Client: What surface of the target does this binder cover?

Consultant: It covers a patch of NusB, a transcription antitermination protein from Alteromonas mediterranea, where a positively charged N-terminal stretch lies beside a small hydrophobic area ringed by charges. All structures and outcomes here are computed, not measured.

Client: The target sequence is: MKVSARRKARELALQGVYSWQMSHNDIQQVELALATSNDMQKVDMAYFQALLRGVAHNASKLDATIKPYLGRLPEELDAIEKAILRIATLELTERIDVPYRVIINEAIELAKAFGAEESHKFINGALDKAVRTLRKDERD

The starting design, a 63-residue helical minibinder, is: SIEEGFRRDVEIVLKYFRREVEEILENPSLSGEEIVENLENATEDLIEYLKILIKTFEEEARQ

Predicted structure:
């Protein structure tokens, strides 16, 4: 099955956010490294850039937004879980063109592909709670 | 209802797909090959989103 251009953009953004979290490089350096070391041909570039730059510029705000729904301290998240949650929270708050059900599904798929064995269950629980507030008009 | 939620989500996805198609067709920077490639990508994204919506509809209906 062919992987969609937006799904590829999310996967690449996850790699970028993870690298940014671990390396202390500025986001432009991370973005350039990804673009030069990956096949960008089938990636939705605008979507990828929006996710990567959006997380980097708003990380503290995104963390504060999702914090009430985690059930644990943010520092207890592993780096992949943190990156996935930052991306999903950004999408929930800024991408009204994407139904929240798609955003949650994609976050779970990232967690299954790149996270620890139980990460997808944790991420699903946190995001299911968060959408009750962040997307409440979409849930009624 | 879960049915109304599904209809609303499909309408959102279709609305933004139509907008994306128009933007591709009206982009003067794209070659004919690039137009076809971008339309194929938009279509694959649409199909993926619809499959996710159907999957979640089934899951919610079972609850």
């Amino acid at each position: 099955m062919k992987v969609s251009a937006r799904r590829k953009a999310r996967e690449l953004a996850l790699q970028g956010v993870y690298s940014w979290q671990m390396s202390h490089n500025d986001i432009q350096q991370v973005e350039l490294a990804l673009a030069t070391s990956n096949d960008m041909q089938k990636v939705d570039m605008a979507y990828f850039q929006a996710l990567l730059r959006g997380v980097a510029h708003n990380a503290s705000k995104l963390d504060a937004t999702i914090k009430p729904y985690l059930g644990r301290l943010p520092e207890e998240l592993d780096a992949i879980e943190k990156a996935i949650l930052r991306i999903a929270t950004l999408e929930l708050t800024e991408r009204i063109d994407v139904p929240y059900r798609v955003i949650i599904n994609e976050a779970i798929e990232l967690a299954k592909a790149f996270g620890a064995e139980e990460s997808h269950k944790f991420i699903n629980g946190a995001l299911d709670k968060a959408v009750r507030t962040l997307r409440k008009d979409e849930r009624d | 209802s879960i049915e109304e939620g599904f209809r609303r989500d499909v309408e959102i996805v279709l609305k933004y797909f139509r907008r994306e198609v128009e933007e591709i067709l009206e982009n003067p920077s794209l070659s004919g090959e690039e137009i076809v490639e971008n339309l194929e990508n938009a279509t694959e994204d649409l199909i993926e989103y619809l499959k996710i919506l159907i999957k979640t509809f089934e899951e919610e209906a079972r609850q």

Is R8Y in the binder deleterious to binding?

Consultant: No, it is predicted to be neutral. On helix 1, arginine rests against target E138 and hydrogen-bonds to its backbone. Tyrosine keeps only the packing, so that bond seems dispensable. R8 stays.

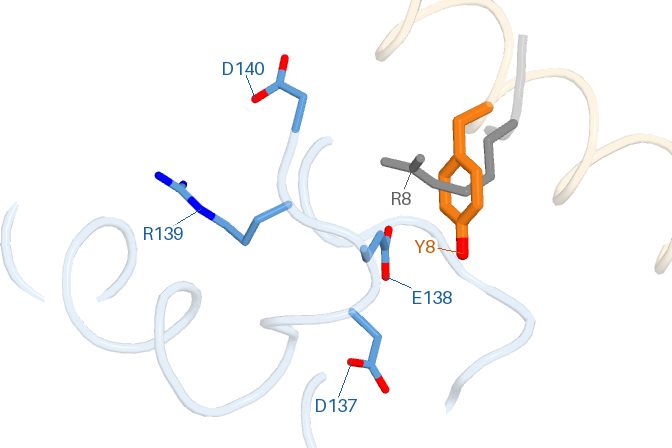
R8Y near target E138 and D140, with the old side chain gray, the new one orange and target residues blue. Only one of the repeated predictions is pictured each time, with dashes for its possible hydrogen bonds; the discussion ignores those that don't recur across predictions.

Client: Is D45N an upgrade?

Consultant: Yes, a predicted upgrade. On helix 2, aspartate hydrogen-bonds to target S4 and the backbone of A5 and R6, but lies near target D44. Asparagine loses those bonds and still touches R6. Relief of charge repulsion may outweigh the loss. This mutant becomes the working design.

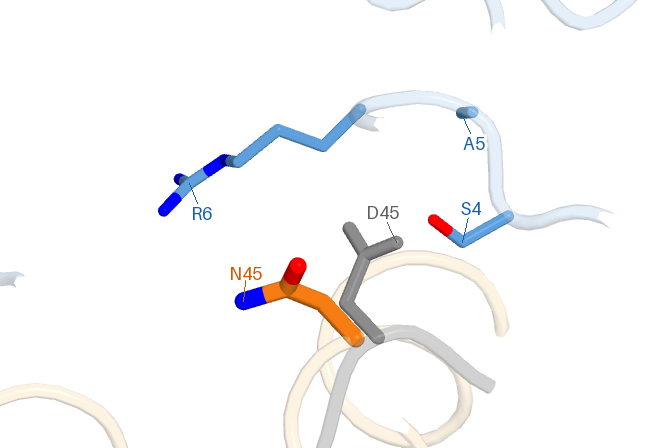
D45N beside target S4, A5 and R6.

Client: Judge E48F with T56V: does binding drop?

Consultant: Yes, predicted binding drops. On helix 2, E48 forms a hydrogen bond to target S4 and a salt bridge to target R7, whereas phenylalanine offers only packing. Further along, valine touches target R101 as threonine does. The lost polar bonds are a plausible cause, but this pair cannot separate the replacements.

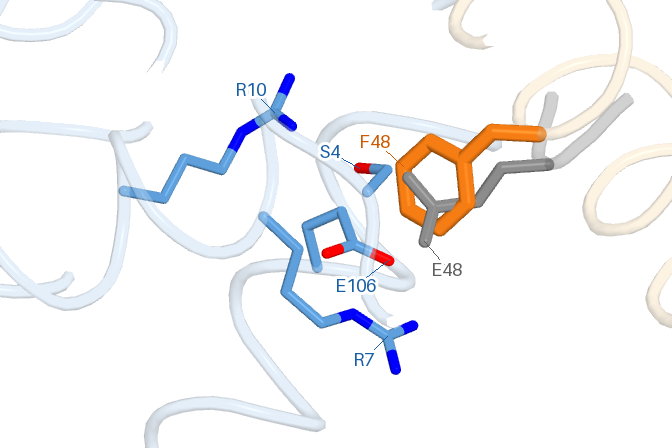
E48F among target S4, R7, R10 and E106.

Client: Is N41I with E48F deleterious?

Consultant: Yes, deleterious in the model. N41, on helix 2, leans on target A5, while isoleucine finds no lasting partner. F48 again gives up its predecessor's polar bonds. Either loss could matter.

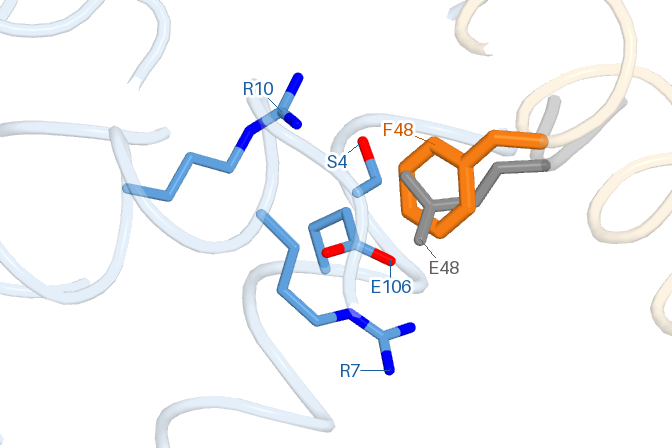
E48F with target S4, R7, R10 and E106.

Client: Is Y16D an upgrade over the working design?

Consultant: Yes, it is a computed upgrade. On helix 1, tyrosine lies against target I96 and D97. Aspartate instead forms a salt bridge with target R6, and binder E20 gains one too. Pairing with that arginine apparently outweighs having target D97's negative charge nearby. D16 is carried forward with N45.

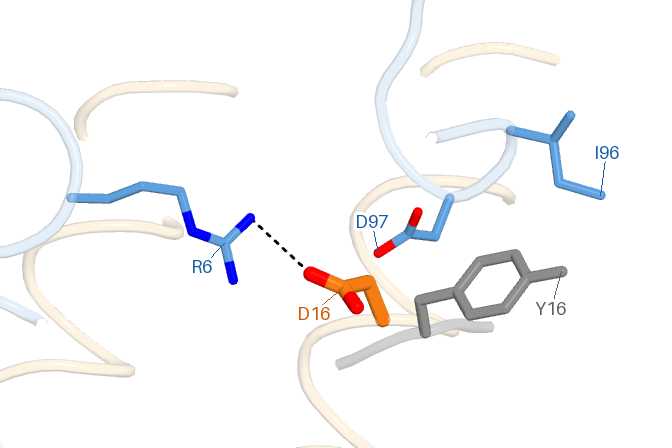
Y16D near target R6, I96 and D97.

Client: Does binding drop with L53W?

Consultant: Yes, it is predicted to drop sharply. Leucine on helix 2 sits on hydrophobic target P99 and V102. With tryptophan, the binder cannot be placed reliably, so there are no new contacts to read. The ring may simply be too large.

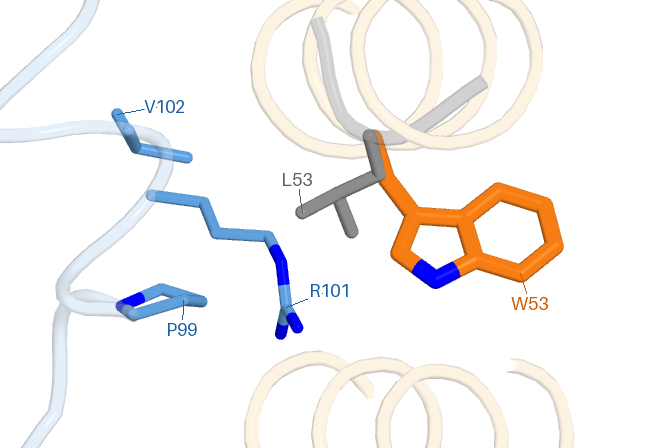
L53W by target P99, R101 and V102.

Client: Is E48F alone deleterious?

Consultant: Yes, severely so in the prediction. Glutamate now bonds to both the side chain and backbone of target S4, and pairs with R7. Phenylalanine touches these and target E106, but its ring cannot supply those bonds, which probably explains the fall.

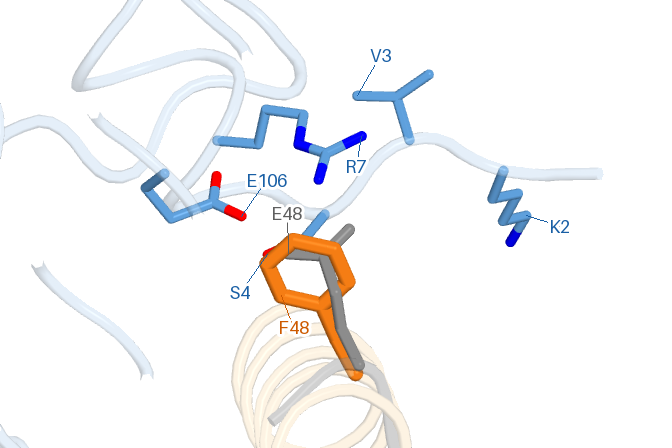
E48F amid target K2, V3, S4, R7 and E106.

Client: Is D16M an upgrade?

Consultant: No, it is a predicted downgrade. Methionine only grazes target R6 and D97, and the salt bridge disappears. Removing the repulsion from D97 seems too little compensation.

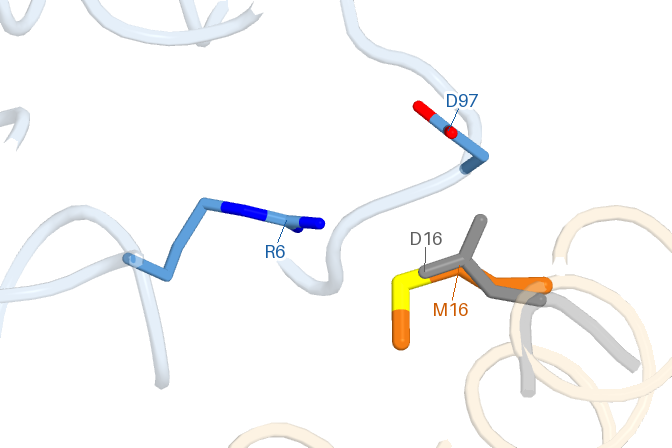
D16M beside target R6 and D97.

Client: Judge the mutant with D16Y and T56V: does binding fall?

Consultant: Yes, modelled binding falls. Tyrosine returns to target I96 and D97, and binder positions 16 and 20 both lose their salt bridges to target R6. Valine keeps the contact with target R101. The bridges are the likelier cause, though two things change together.

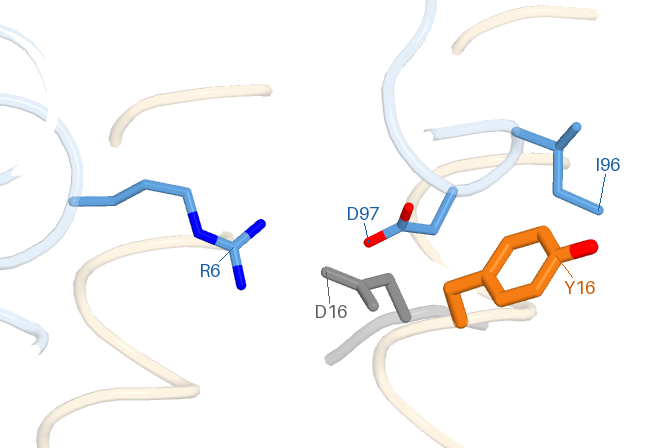
D16Y near target R6, I96 and D97.

Client: Is L53M deleterious?

Consultant: Yes, it is expected to weaken binding. Methionine loses leucine's contact with target P99 and only brushes V102. Being hydrophobic is apparently insufficient here, and leucine's branched shape may fit better.

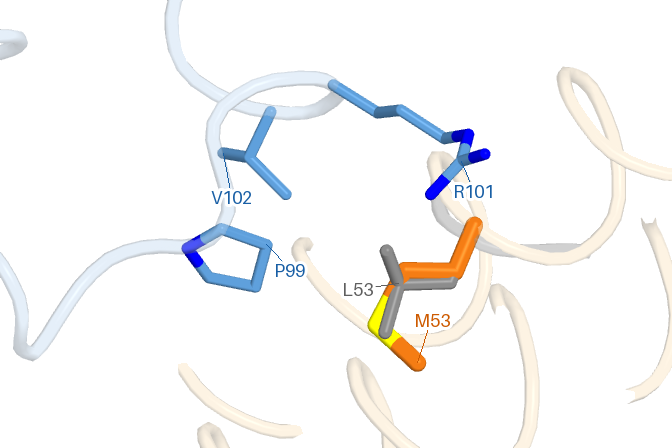
L53M by target P99, R101 and V102.

Client: Is V13I an upgrade?

Consultant: No, the prediction is a sideways move. Either side chain on helix 1 rests on target P99. With isoleucine, binder L53 loses touch with target P99 and V102, perhaps cancelling any benefit of the extra carbon. V13 stays.

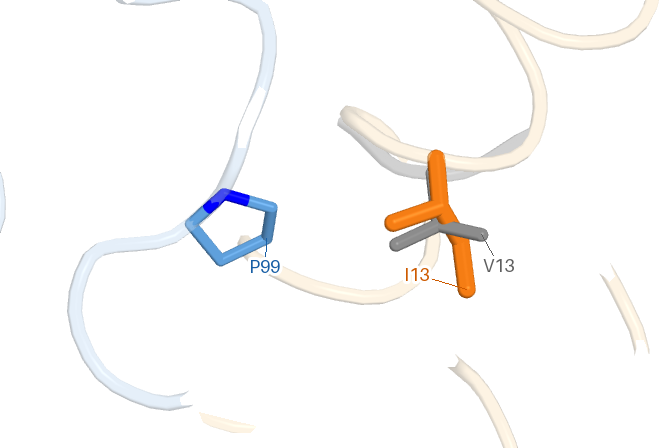
V13I next to target P99.

Client: Does binding drop with K55E?

Consultant: Yes, computed binding drops. Lysine on helix 2 donates a hydrogen bond to target N105, while glutamate makes no stable contact. A negative charge may also be unwelcome near target E109.

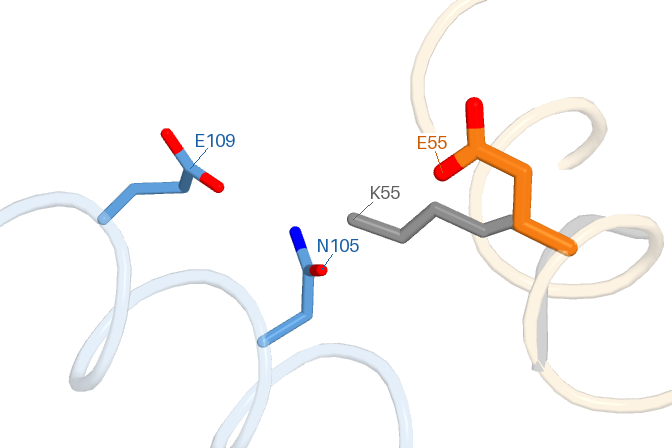
K55E near target N105 and E109.

Client: Is E48Y deleterious?

Consultant: No, it is neutral in the model. Tyrosine gives up glutamate's bonds to target S4 and its salt bridge, but lies against target M1, S4, R7 and E106 and hydrogen-bonds to the last two. Its hydroxyl plausibly supplies what phenylalanine lacks. The working design keeps E48.

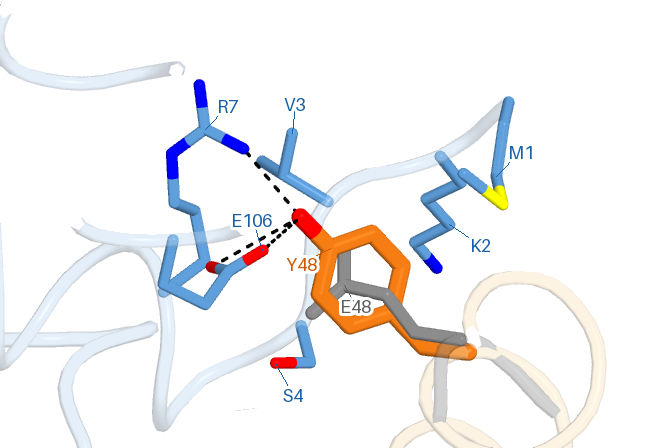
E48Y among target M1, S4, R7 and E106.

Client: Is L46A with T56V an upgrade?

Consultant: Yes, it is a predicted upgrade, and both join the working design. Position 46, on helix 2, has no persistent target contact before or after, and position 56 touches target R101 either way. Binder K55 gains a salt bridge to target E109, but that also appears in mutants that fare worse. The contacts don't explain the gain, and neither replacement can take sole credit.

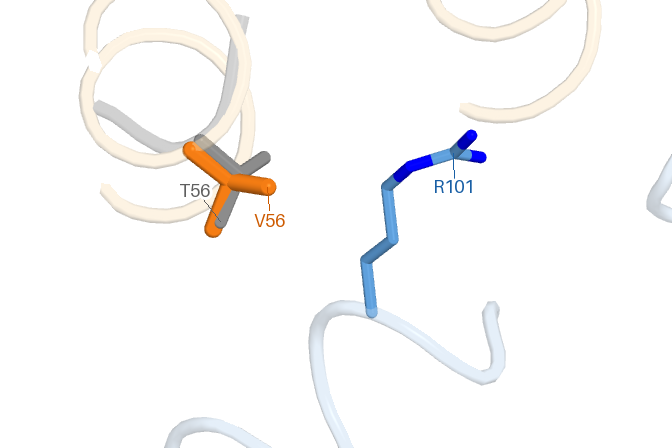
T56V beside target R101.

Client: Judge D16Y with E48F: does binding drop?

Consultant: Yes, predicted binding drops steeply. Both rings find surfaces to lie on, but the salt bridges to target R6 and R7 and the hydrogen bonds to target S4 are gone. Binder Y49 also stops packing against R6. Ring contact seems a poor substitute for this polar network.

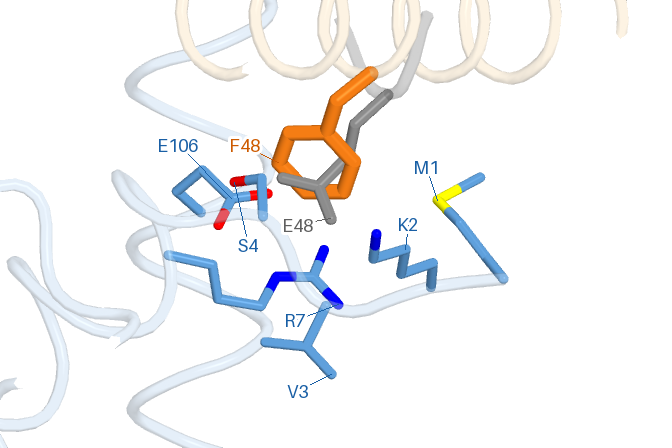
E48F amid target M1, S4, R7 and E106.

Client: Is D16Y by itself deleterious?

Consultant: Yes, it is computed to be deleterious. Tyrosine settles against target I96 and D97, at the cost of both salt bridges to target R6. That supports the idea that charge pairing matters more than bulk here.

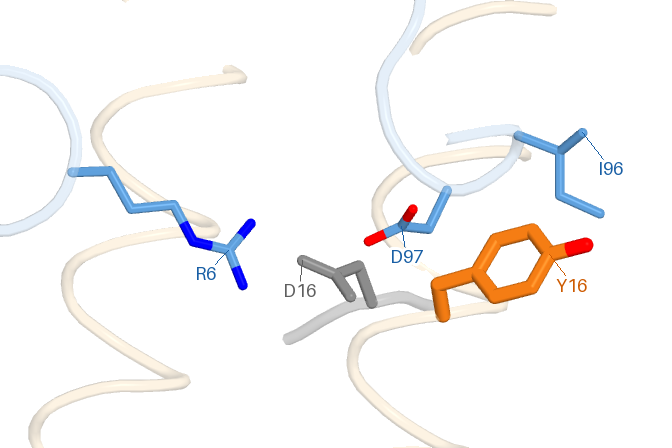
D16Y with target R6, I96 and D97.

Client: Is E48F an upgrade on the present working design?

Consultant: No, it is a large predicted downgrade. The ring reaches target M1 as well as S4, R7 and E106, but glutamate's polar bonds are lost, as is binder Y49's packing against target R6. Broader contact apparently cannot replace them.

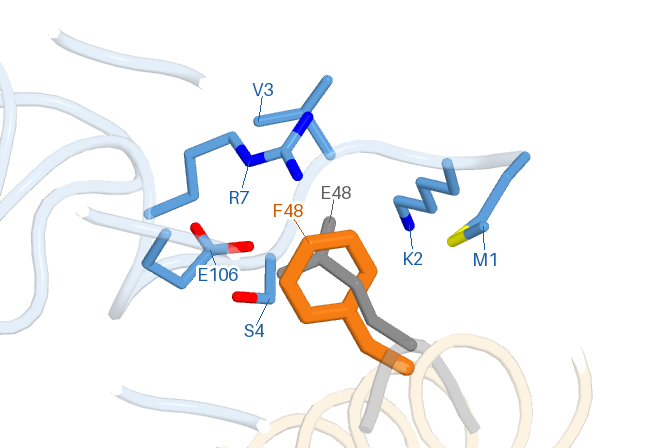
E48F near target M1, S4, R7 and E106.

Client: Which design is best overall?

Consultant: The one carrying Y16D, D45N, L46A and T56V. It is predicted to bind far better than the start, with a confidently modelled interface: SIEEGFRRDVEIVLKDFRREVEEILENPSLSGEEIVENLENATENAIEYLKILIKVFEEEARQ

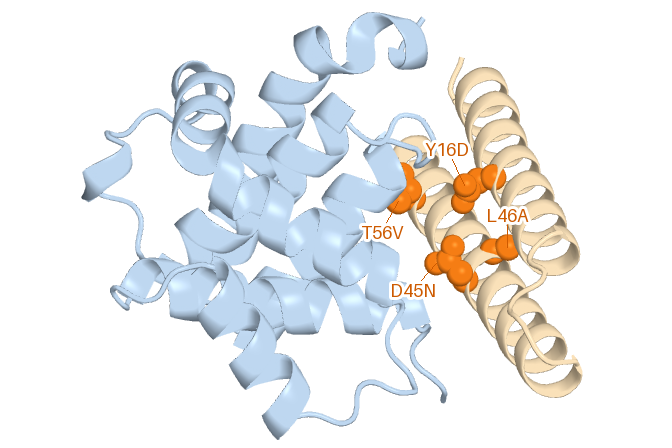
The final complex, with the target pale blue, the binder pale orange and side chains that differ from the start as orange spheres.

Client: What does this target want from a binder?

Consultant: The predictions favor acidic partners for its basic N-terminal stretch: binder D16 and E20 for target R6, and binder E48 for target S4 and R7. Tyrosine, which can still hydrogen-bond, is tolerated at 48. At binder position 45, near target D44, they prefer neutral asparagine to aspartate.

Binder I12, V13, Y49, I52 and L53 cover the hydrophobic area around target P99 and V102, with leucine the best of those tried at 53. At the rim, binder K55 meets target N105 and E109, while binder D9 and E60 pair with target R101. Binder A46 and V56 are favored as a pair.

In the binder, the predictions argue against phenylalanine at 48, tryptophan or methionine at 53, tyrosine or methionine at 16, and glutamate at 55.